The target is the ribonuclease VapC from Actinomycetes: MIVVGDTSGLVAAFNPADEEHSRARAVLQEAALTVLSPLVLLEIEHVTTRNINRDAAYAVNDWLLAQERGGRIAIAEVTAEVLRVARQVQRRYAALKLDLTDATNVALAERYETADILTLDRRDFRAVAPLTAHDAFRVLPDDF

The starting binder is a nanobody of 112 residues: EVQLVESGGGLVQAGGSLRLSCVASGIDFNMVFLAWYRQPPGNERDWVATIYRSRPTYADSVKGRFTVSRDNAKNTLYLQMNSLEPEDTATYYCWDFENDIWGQGTLVTVSS

Predicted complex (target, then binder):
Amino acid sequence: MIVVGDTSGLVAAFNPADEEHSRARAVLQEAALTVLSPLVLLEIEHVTTRNINRDAAYAVNDWLLAQERGGRIAIAEVTAEVLRVARQVQRRYAALKLDLTDATNVALAERYETADILTLDRRDFRAVAPLTAHDAFRVLPDDF
Amino acid sequence: EVQLVESGGGLVQAGGSLRLSCVASGIDFNMVFLAWYRQPPGNERDWVATIYRSRPTYADSVKGRFTVSRDNAKNTLYLQMNSLEPEDTATYYCWDFENDIWGQGTLVTVSS
Repeated sequence: MIVVGDTSGLVAAFNPADEEHSRARAVLQEAALTVLSPLVLLEIEHVTTRNINRDAAYAVNDWLLAQERGGRIAIAEVTAEVLRVARQVQRRYAALKLDLTDATNVALAERYETADILTLDRRDFRAVAPLTAHDAFRVLPDDF
Repeated sequence: EVQLVESGGGLVQAGGSLRLSCVASGIDFNMVFLAWYRQPPGNERDWVATIYRSRPTYADSVKGRFTVSRDNAKNTLYLQMNSLEPEDTATYYCWDFENDIWGQGTLVTVSS
């Protein structure tokens, strides 16, 4: 499966003190490809630094780049074209007040033709329809 | 097959010292990121110390008292604990980030 990685799900996968750690890590292990945006990468660094320390954040960065070299992770290109799609998602779901990172994940899910999202932010991704032909996002790890 | 084994815990009086060891069996240690966590009785696991390559970092509560180190040739992570306080009472765990594995833990009890 191809999975789009959201900040909350990936942070849980990298923080062994998180209650969801084992379940989030299992999604990374099951996925043939995990896709994340540079916006998610920056947010992971901020959250990991706060939750653990800067050295932990650097280790996560190094690990993600090693997985990208090995073909298990894609760090997606976020062009103006992708951001225009993300803005359309933000306008369509204005009441949810989606941040740009969440809306970019919706756009990347379309680009990679997947409805699988690794996230703990269940409410937002339950409310947003995929831009693909899928009826709903599969919100992992919950929907396993 | 793959395991981390902590040892060196025990009962010690406040102001005392202990050295904990964490030995990998079944695989080589990952050399990038290793950590010590602790779980006080009835509480969640808390971060204690990290070693990233050769650079240690510590939680504020243990700075100046604890020293983390590793011996990659022996697949061993160490935690030297000095000036122990009753608040340091916990089960201590080592964690390898790359392999996402924990040991069974070693209990440290610090008495008044």

The site is mostly helical. On one stretch, the target's Asp55 and Asp62 lie among Ala56, Tyr58, Ala59 and Trp63, and the nanobody covers this surface with Phe33 of CDR1, Tyr52 of CDR2, and Phe97 and Glu98 of CDR3. Its Tyr37, Trp95 and Trp102 gather around the target's loop residue Pro16, while its Asp100 reaches His21 and Arg25. Numbering runs sequentially along each chain and follows no antibody scheme. All structures and binding outcomes here are computed, and none has been checked by experiment.

What happens with Y52R, in CDR2?

Prediction: binding is weaker. The binder's Tyr52 lies against the target's Asp55, Tyr58 and Ala59 and hydrogen-bonds to Asp62. Arginine could in principle pair with either aspartate, but the design cannot be placed reliably on the target. Positive charge seems a poor substitute for the ring here, and the starting design remains the incumbent, the best so far.

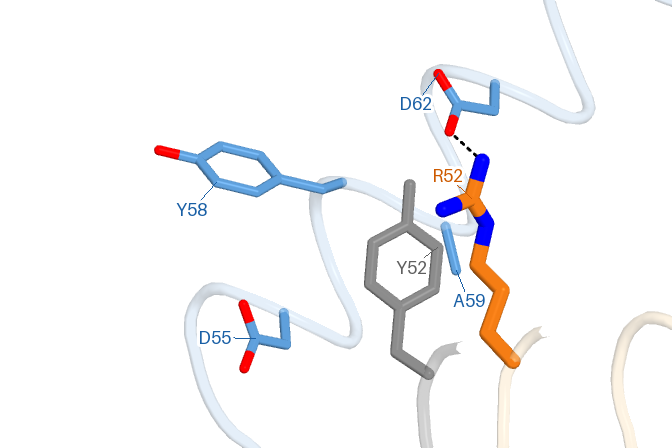
Y52R beside the target's Asp55, Tyr58, Ala59 and Asp62, with the old side chain gray, the new one orange and target residues blue. Each close-up shows one of several predicted models, with close polar atoms joined by dashes; the text counts only contacts that most of the models share.

How do F97I and E98V fare together in CDR3?

Prediction: affinity falls. The binder's Phe97 rests on the target's Phe14, Val60 and Trp63, and its Glu98 also touches Trp63. With shorter, branched side chains, no dependable binding position emerges. They may fit this patch poorly, though we cannot separate their effects. Neither is kept.

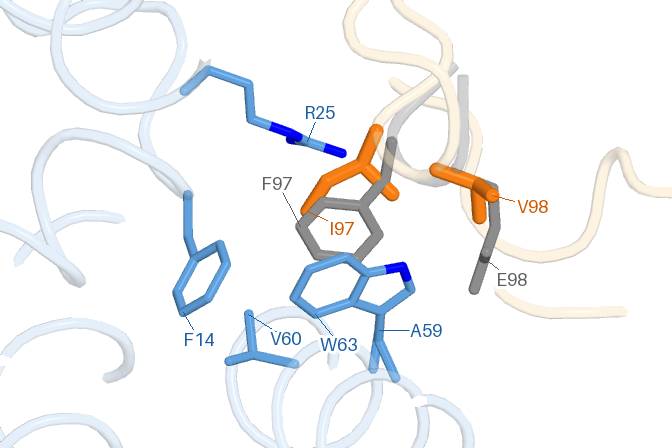
F97I and E98V laid onto the earlier pose, near the target's Phe14, Arg25, Val60 and Trp63.

What about L34M in CDR1 with Y58H in CDR2?

Prediction: affinity rises, and this design becomes the incumbent. Neither binder position holds a lasting contact with the target, before or after, so the contacts do not explain the gain. An indirect effect on loop shape is possible, from either replacement.

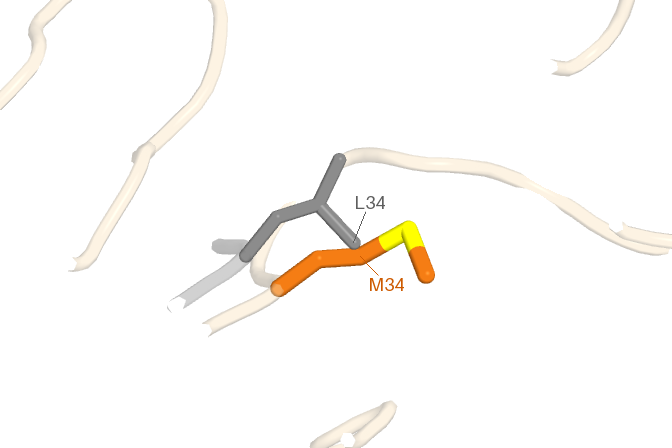
L34M, with no target residue close enough to draw.

What does F97D do?

Prediction: binding is much weaker. The binder gives up the ring that covers the target's Phe14, Val60 and Trp63, and the model finds no convincing way to seat it. A small, charged side chain is probably costly against this hydrophobic patch in the present arrangement. The incumbent stays.

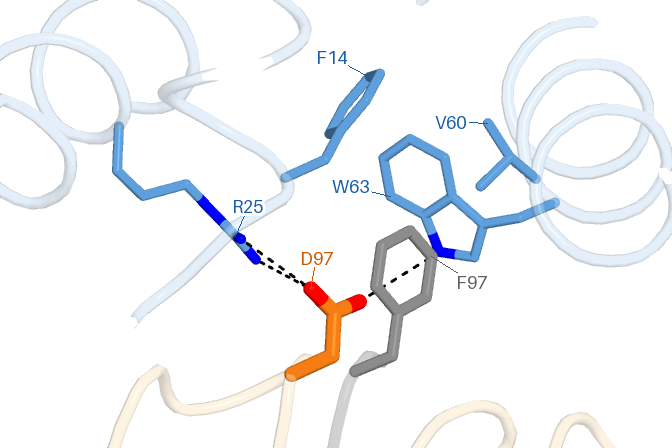
F97D among the target's Phe14, Arg25, Val60 and Trp63.

And if F97D comes with T57Y, in CDR2?

Prediction: affinity rises sharply, and both replacements enter the incumbent. The binder shifts on the target. Its Thr57 touched and hydrogen-bonded to the target's Asn53, whereas Tyr57 lies along Asp55, Tyr58 and Ala59 and hydrogen-bonds to Asp62. This is much like the earlier role of the binder's Tyr52, which now loses Ala59 and Asp62.

The binder's Asp97 keeps the backbone hydrogen bond to the target's Arg25, adds a salt bridge to it and hydrogen-bonds to Trp63. The binder's Phe33 moves from Ala59 to Asp62 and Trp63, and its Trp47 gains Asp55. Since F97D alone lowers predicted affinity, Tyr57 plausibly sets up an arrangement in which aspartate finds polar partners. We have no design with T57Y alone to show what Asp97 adds.

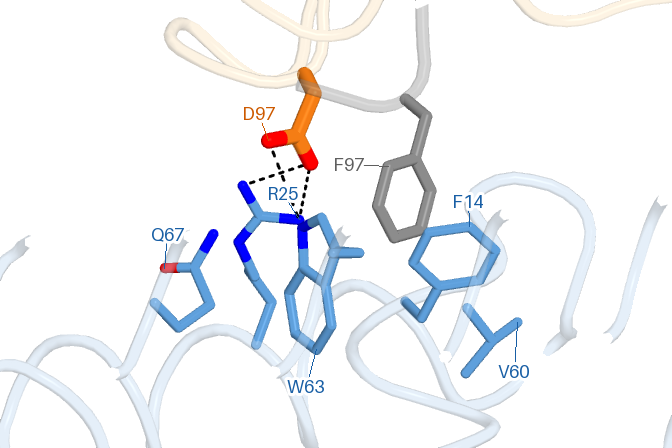
F97D with the target's Phe14, Arg25, Val60, Trp63 and Gln67.

What follows from P56K, next door in CDR2?

Prediction: binding is stronger, so Lys56 is carried forward. Like the proline, it only grazes the target's Asp55, but the binder's neighboring Arg55 now reaches Asp62. Removing proline's backbone constraint may let the loop settle, or added positive charge may suit this acidic stretch.

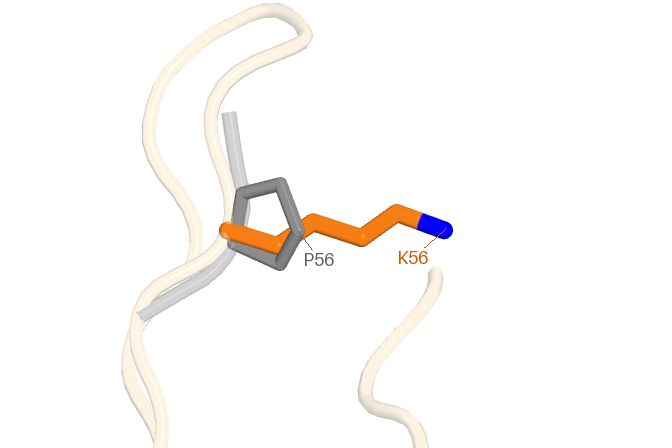
P56K, with no target residue near enough to appear.

How does R53E, a charge reversal in the same loop, turn out?

Prediction: affinity rises, and Glu53 joins the incumbent. The binder's Arg53 sits close to the target's Arg69, positive against positive, while glutamate forms a salt bridge with it. Trading repulsion for attraction is the likely reason.

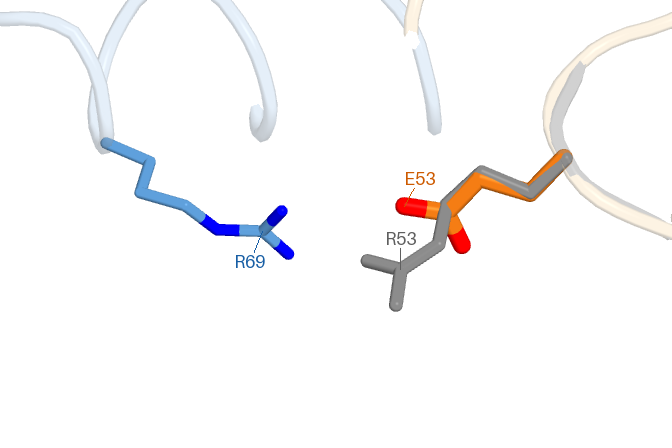
R53E and the target's Arg69.

What is the effect of K56G?

Prediction: binding is about the same, and the incumbent keeps Lys56. Glycine also just brushes the target's Asp55. The binder's Glu53 loses its salt bridge to Arg69 and its Arg55 loses its contact with Asp62, at no evident cost. The earlier gains may therefore owe more to removing proline and relieving repulsion than to lysine's charge or these particular contacts.

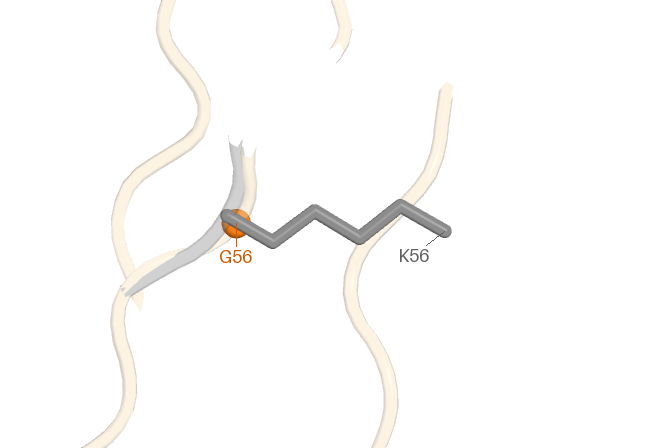
K56G, with no target residue within drawing range.

Where do K56Q and Y57F together lead?

Prediction: affinity falls steeply, and the pair is dropped. Phenylalanine keeps the ring of the binder's Tyr57 but lacks the hydroxyl that bonds to the target's Asp62, and the modelled complex becomes unreliable. Because position 56 tolerates glycine, the hydroxyl is the likelier cause, although glutamine is not cleared.

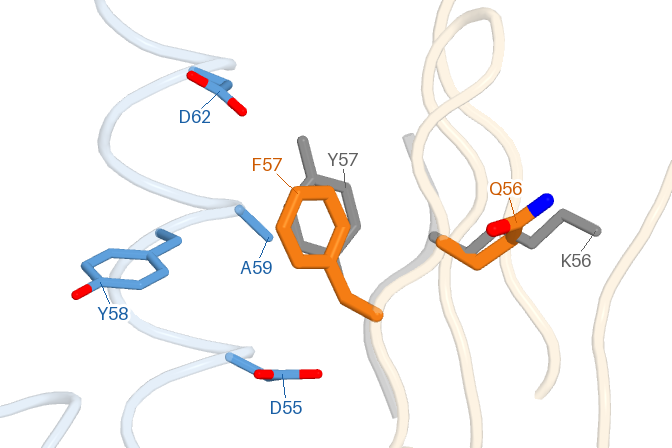
Y57F and K56Q laid onto the earlier pose, by the target's Asp55, Tyr58, Ala59 and Asp62.

What do Y57A and D97L bring?

Prediction: binding is far weaker, leaving the incumbent in place. The binder's Ala57 touches the target's Asp55 and Ala56 but no longer reaches Tyr58, Ala59 or Asp62. Its Leu97 meets Phe14 and Trp63 and retains the backbone bond to Arg25, without aspartate's salt bridge or hydrogen bond to Trp63. The binder's Phe33 slides from Asp62 toward Ala59 and Val60. The new hydrophobic contacts apparently cannot offset the combined losses.

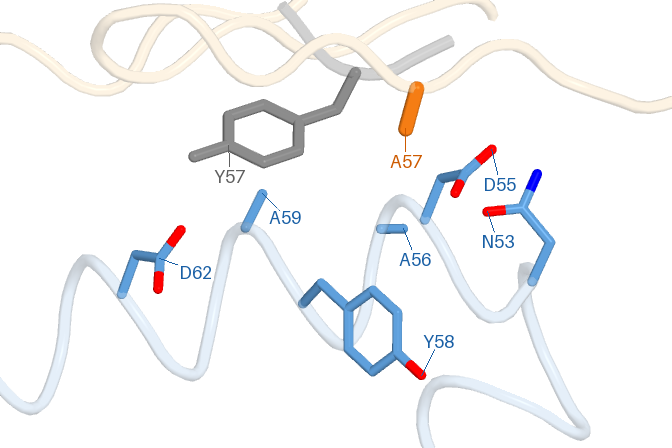
Y57A with the target's Asn53, Asp55, Ala56, Tyr58, Ala59 and Asp62.

What does Y57E do by itself?

Prediction: affinity falls a long way, and Tyr57 stays. Glutamate removes the binder's ring and would put negative charge near the target's Asp55 and Asp62. No trustworthy placement is found, which fits lost packing, repulsion or both.

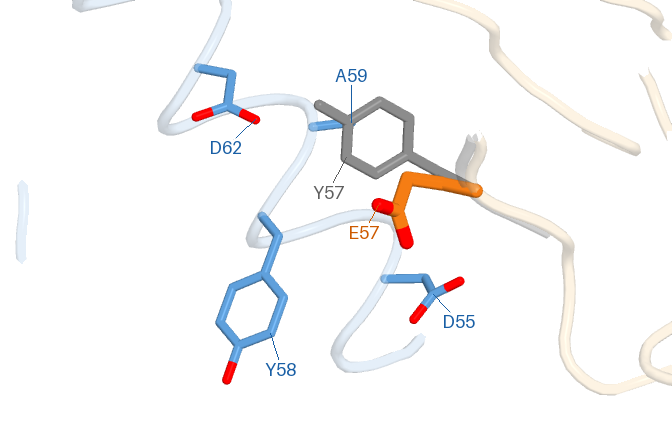
Y57E laid onto the earlier pose, near the target's Asp55, Tyr58, Ala59 and Asp62.

How does Y57F fare alongside W95Y, in CDR3?

Prediction: binding is much weaker, and neither replacement is retained. The binder loses the hydroxyl that meets the target's Asp62 and shrinks the ring that sits on Pro16. Its position on the target becomes uncertain. Both designs with Phe57 now show large predicted losses, which points to the hydroxyl, though each carries a second change.

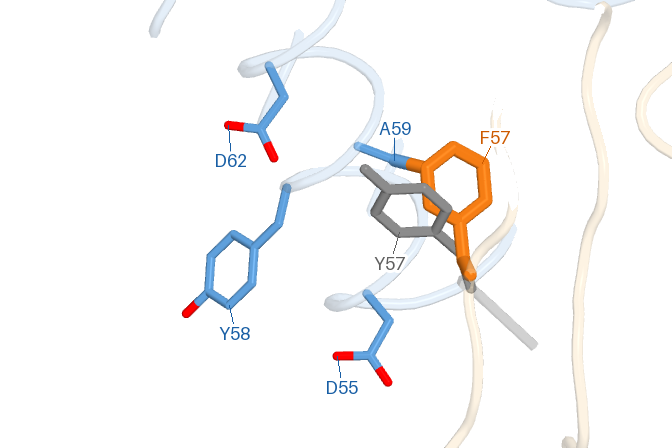
Y57F beside the target's Asp55, Tyr58, Ala59 and Asp62.

What happens when Y57S accompanies D97L?

Prediction: affinity falls heavily, so the incumbent stands. The binder shifts, and its Ser57, like alanine, touches only the target's Asp55 and Ala56. Its Leu97 again trades polar side-chain bonds for contact with Phe14 and Trp63. Serine has a hydroxyl but seems too short to deliver it to Asp62, although leucine may share the blame.

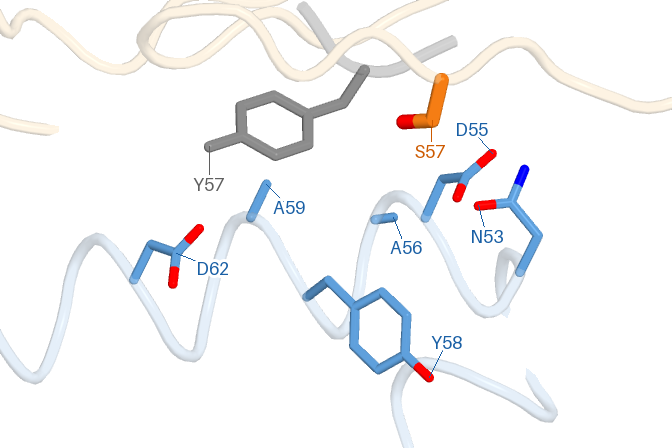
Y57S with the target's Asn53, Asp55, Ala56, Tyr58, Ala59 and Asp62.

What about H58L, in CDR2?

Prediction: affinity is essentially unchanged, and His58 remains. In the incumbent, this binder residue now hydrogen-bonds to the target's Asn53 and Asp55 through its backbone. Leucine makes the same bonds, which probably explains the tolerance.

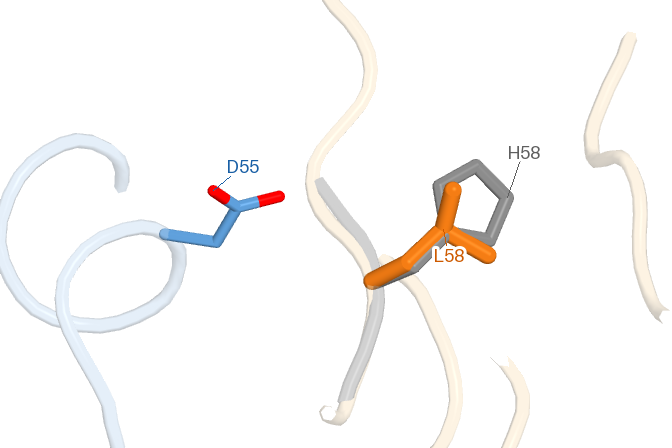
H58L next to the target's Asp55.

And H58R combined with A59L?

Prediction: binding is far weaker, and the design is set aside. In the incumbent, His58 makes those backbone bonds and Ala59 lightly touches the target's Asn53. With both side chains enlarged, the binder has no reliable modelled position. Crowding could disturb this close approach, but we cannot tell which replacement is responsible.

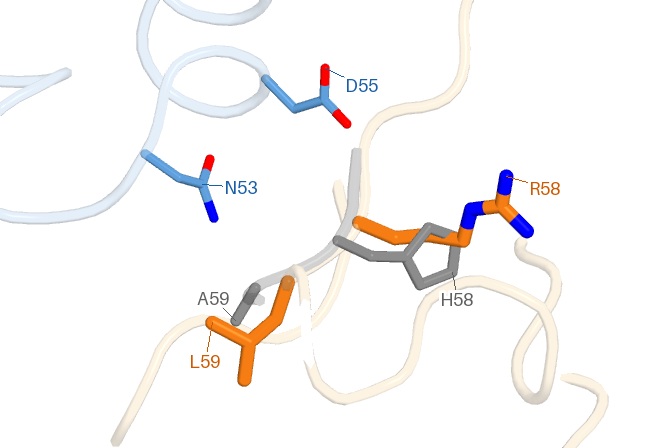
H58R and A59L near the target's Asn53 and Asp55.

What comes of F33D in CDR1 with D97G in CDR3?

Prediction: affinity falls markedly, and both are discarded. The binder's Phe33 covers the target's Asp62 and Trp63, whereas Asp33 only skims Trp63 and may be repelled by Asp62. Its Gly97 hydrogen-bonds to Arg25 and Trp63 through the backbone but cannot form the salt bridge. Either loss could contribute.

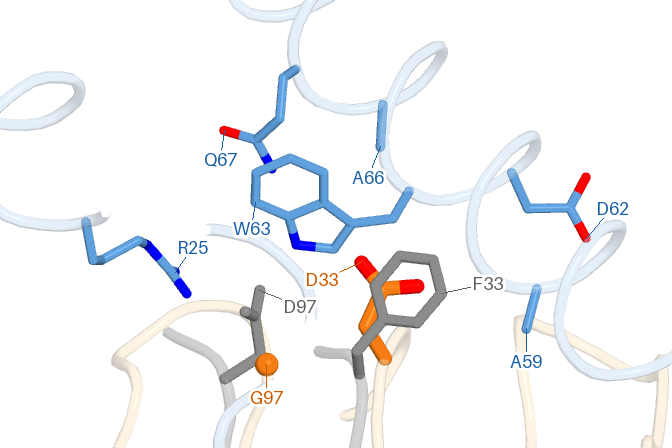
D97G and F33D with the target's Arg25, Ala59, Asp62, Trp63, Ala66 and Gln67.

How does Y57I perform?

Prediction: binding is much weaker, so the incumbent keeps its tyrosine. Isoleucine is hydrophobic, but it has neither a flat ring to lay against the target's Tyr58 and Ala59 nor a hydroxyl for Asp62, and the design cannot be seated with confidence. Hydrophobicity alone appears insufficient here.

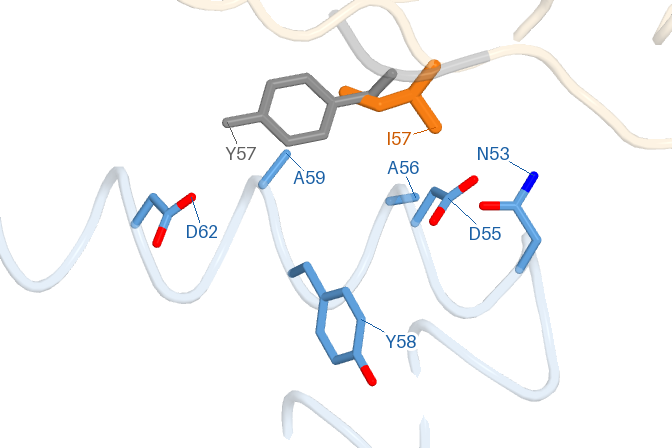
Y57I among the target's Asn53, Asp55, Ala56, Tyr58, Ala59 and Asp62.

The best design overall carries L34M, R53E, P56K, T57Y, Y58H and F97D. Its interface is modelled with confidence, and its predicted binding is far stronger than at the start: EVQLVESGGGLVQAGGSLRLSCVASGIDFNMVFMAWYRQPPGNERDWVATIYESRKYHADSVKGRFTVSRDNAKNTLYLQMNSLEPEDTATYYCWDDENDIWGQGTLVTVSS

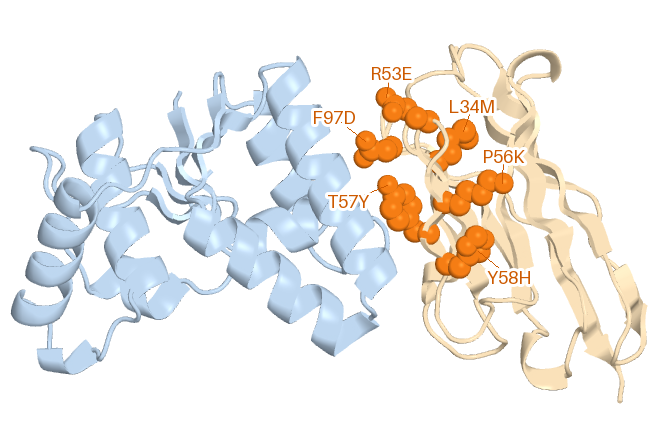
The whole final complex, with the target pale blue, the binder pale orange and side chains that differ from the start as orange spheres.

What, then, does this target want? Most clearly, the predictions favor tyrosine at binder position 57, with its ring along the target's Asp55, Tyr58 and Ala59 and its hydroxyl on Asp62. With that tyrosine present, they support Asp97 facing Arg25 and Trp63, and the ring of Phe33 over Asp62 and Trp63, though the evidence for both comes from paired replacements. They prefer glutamate to arginine at 53, opposite the target's Arg69, and lysine or glycine to proline at 56. Position 58 contributes its backbone and accepts histidine or leucine.

The modelled interface also keeps the binder's Tyr37, Trp95 and Trp102 around Pro16, and pairs its Arg55 and Lys63 with the target's Asp62 and Asp55, respectively, though none of these is tested alone. The predictions argue against giving up the tyrosine at 57, enlarging 58 and 59 together, and placing aspartate at 97 without Tyr57 to accompany it.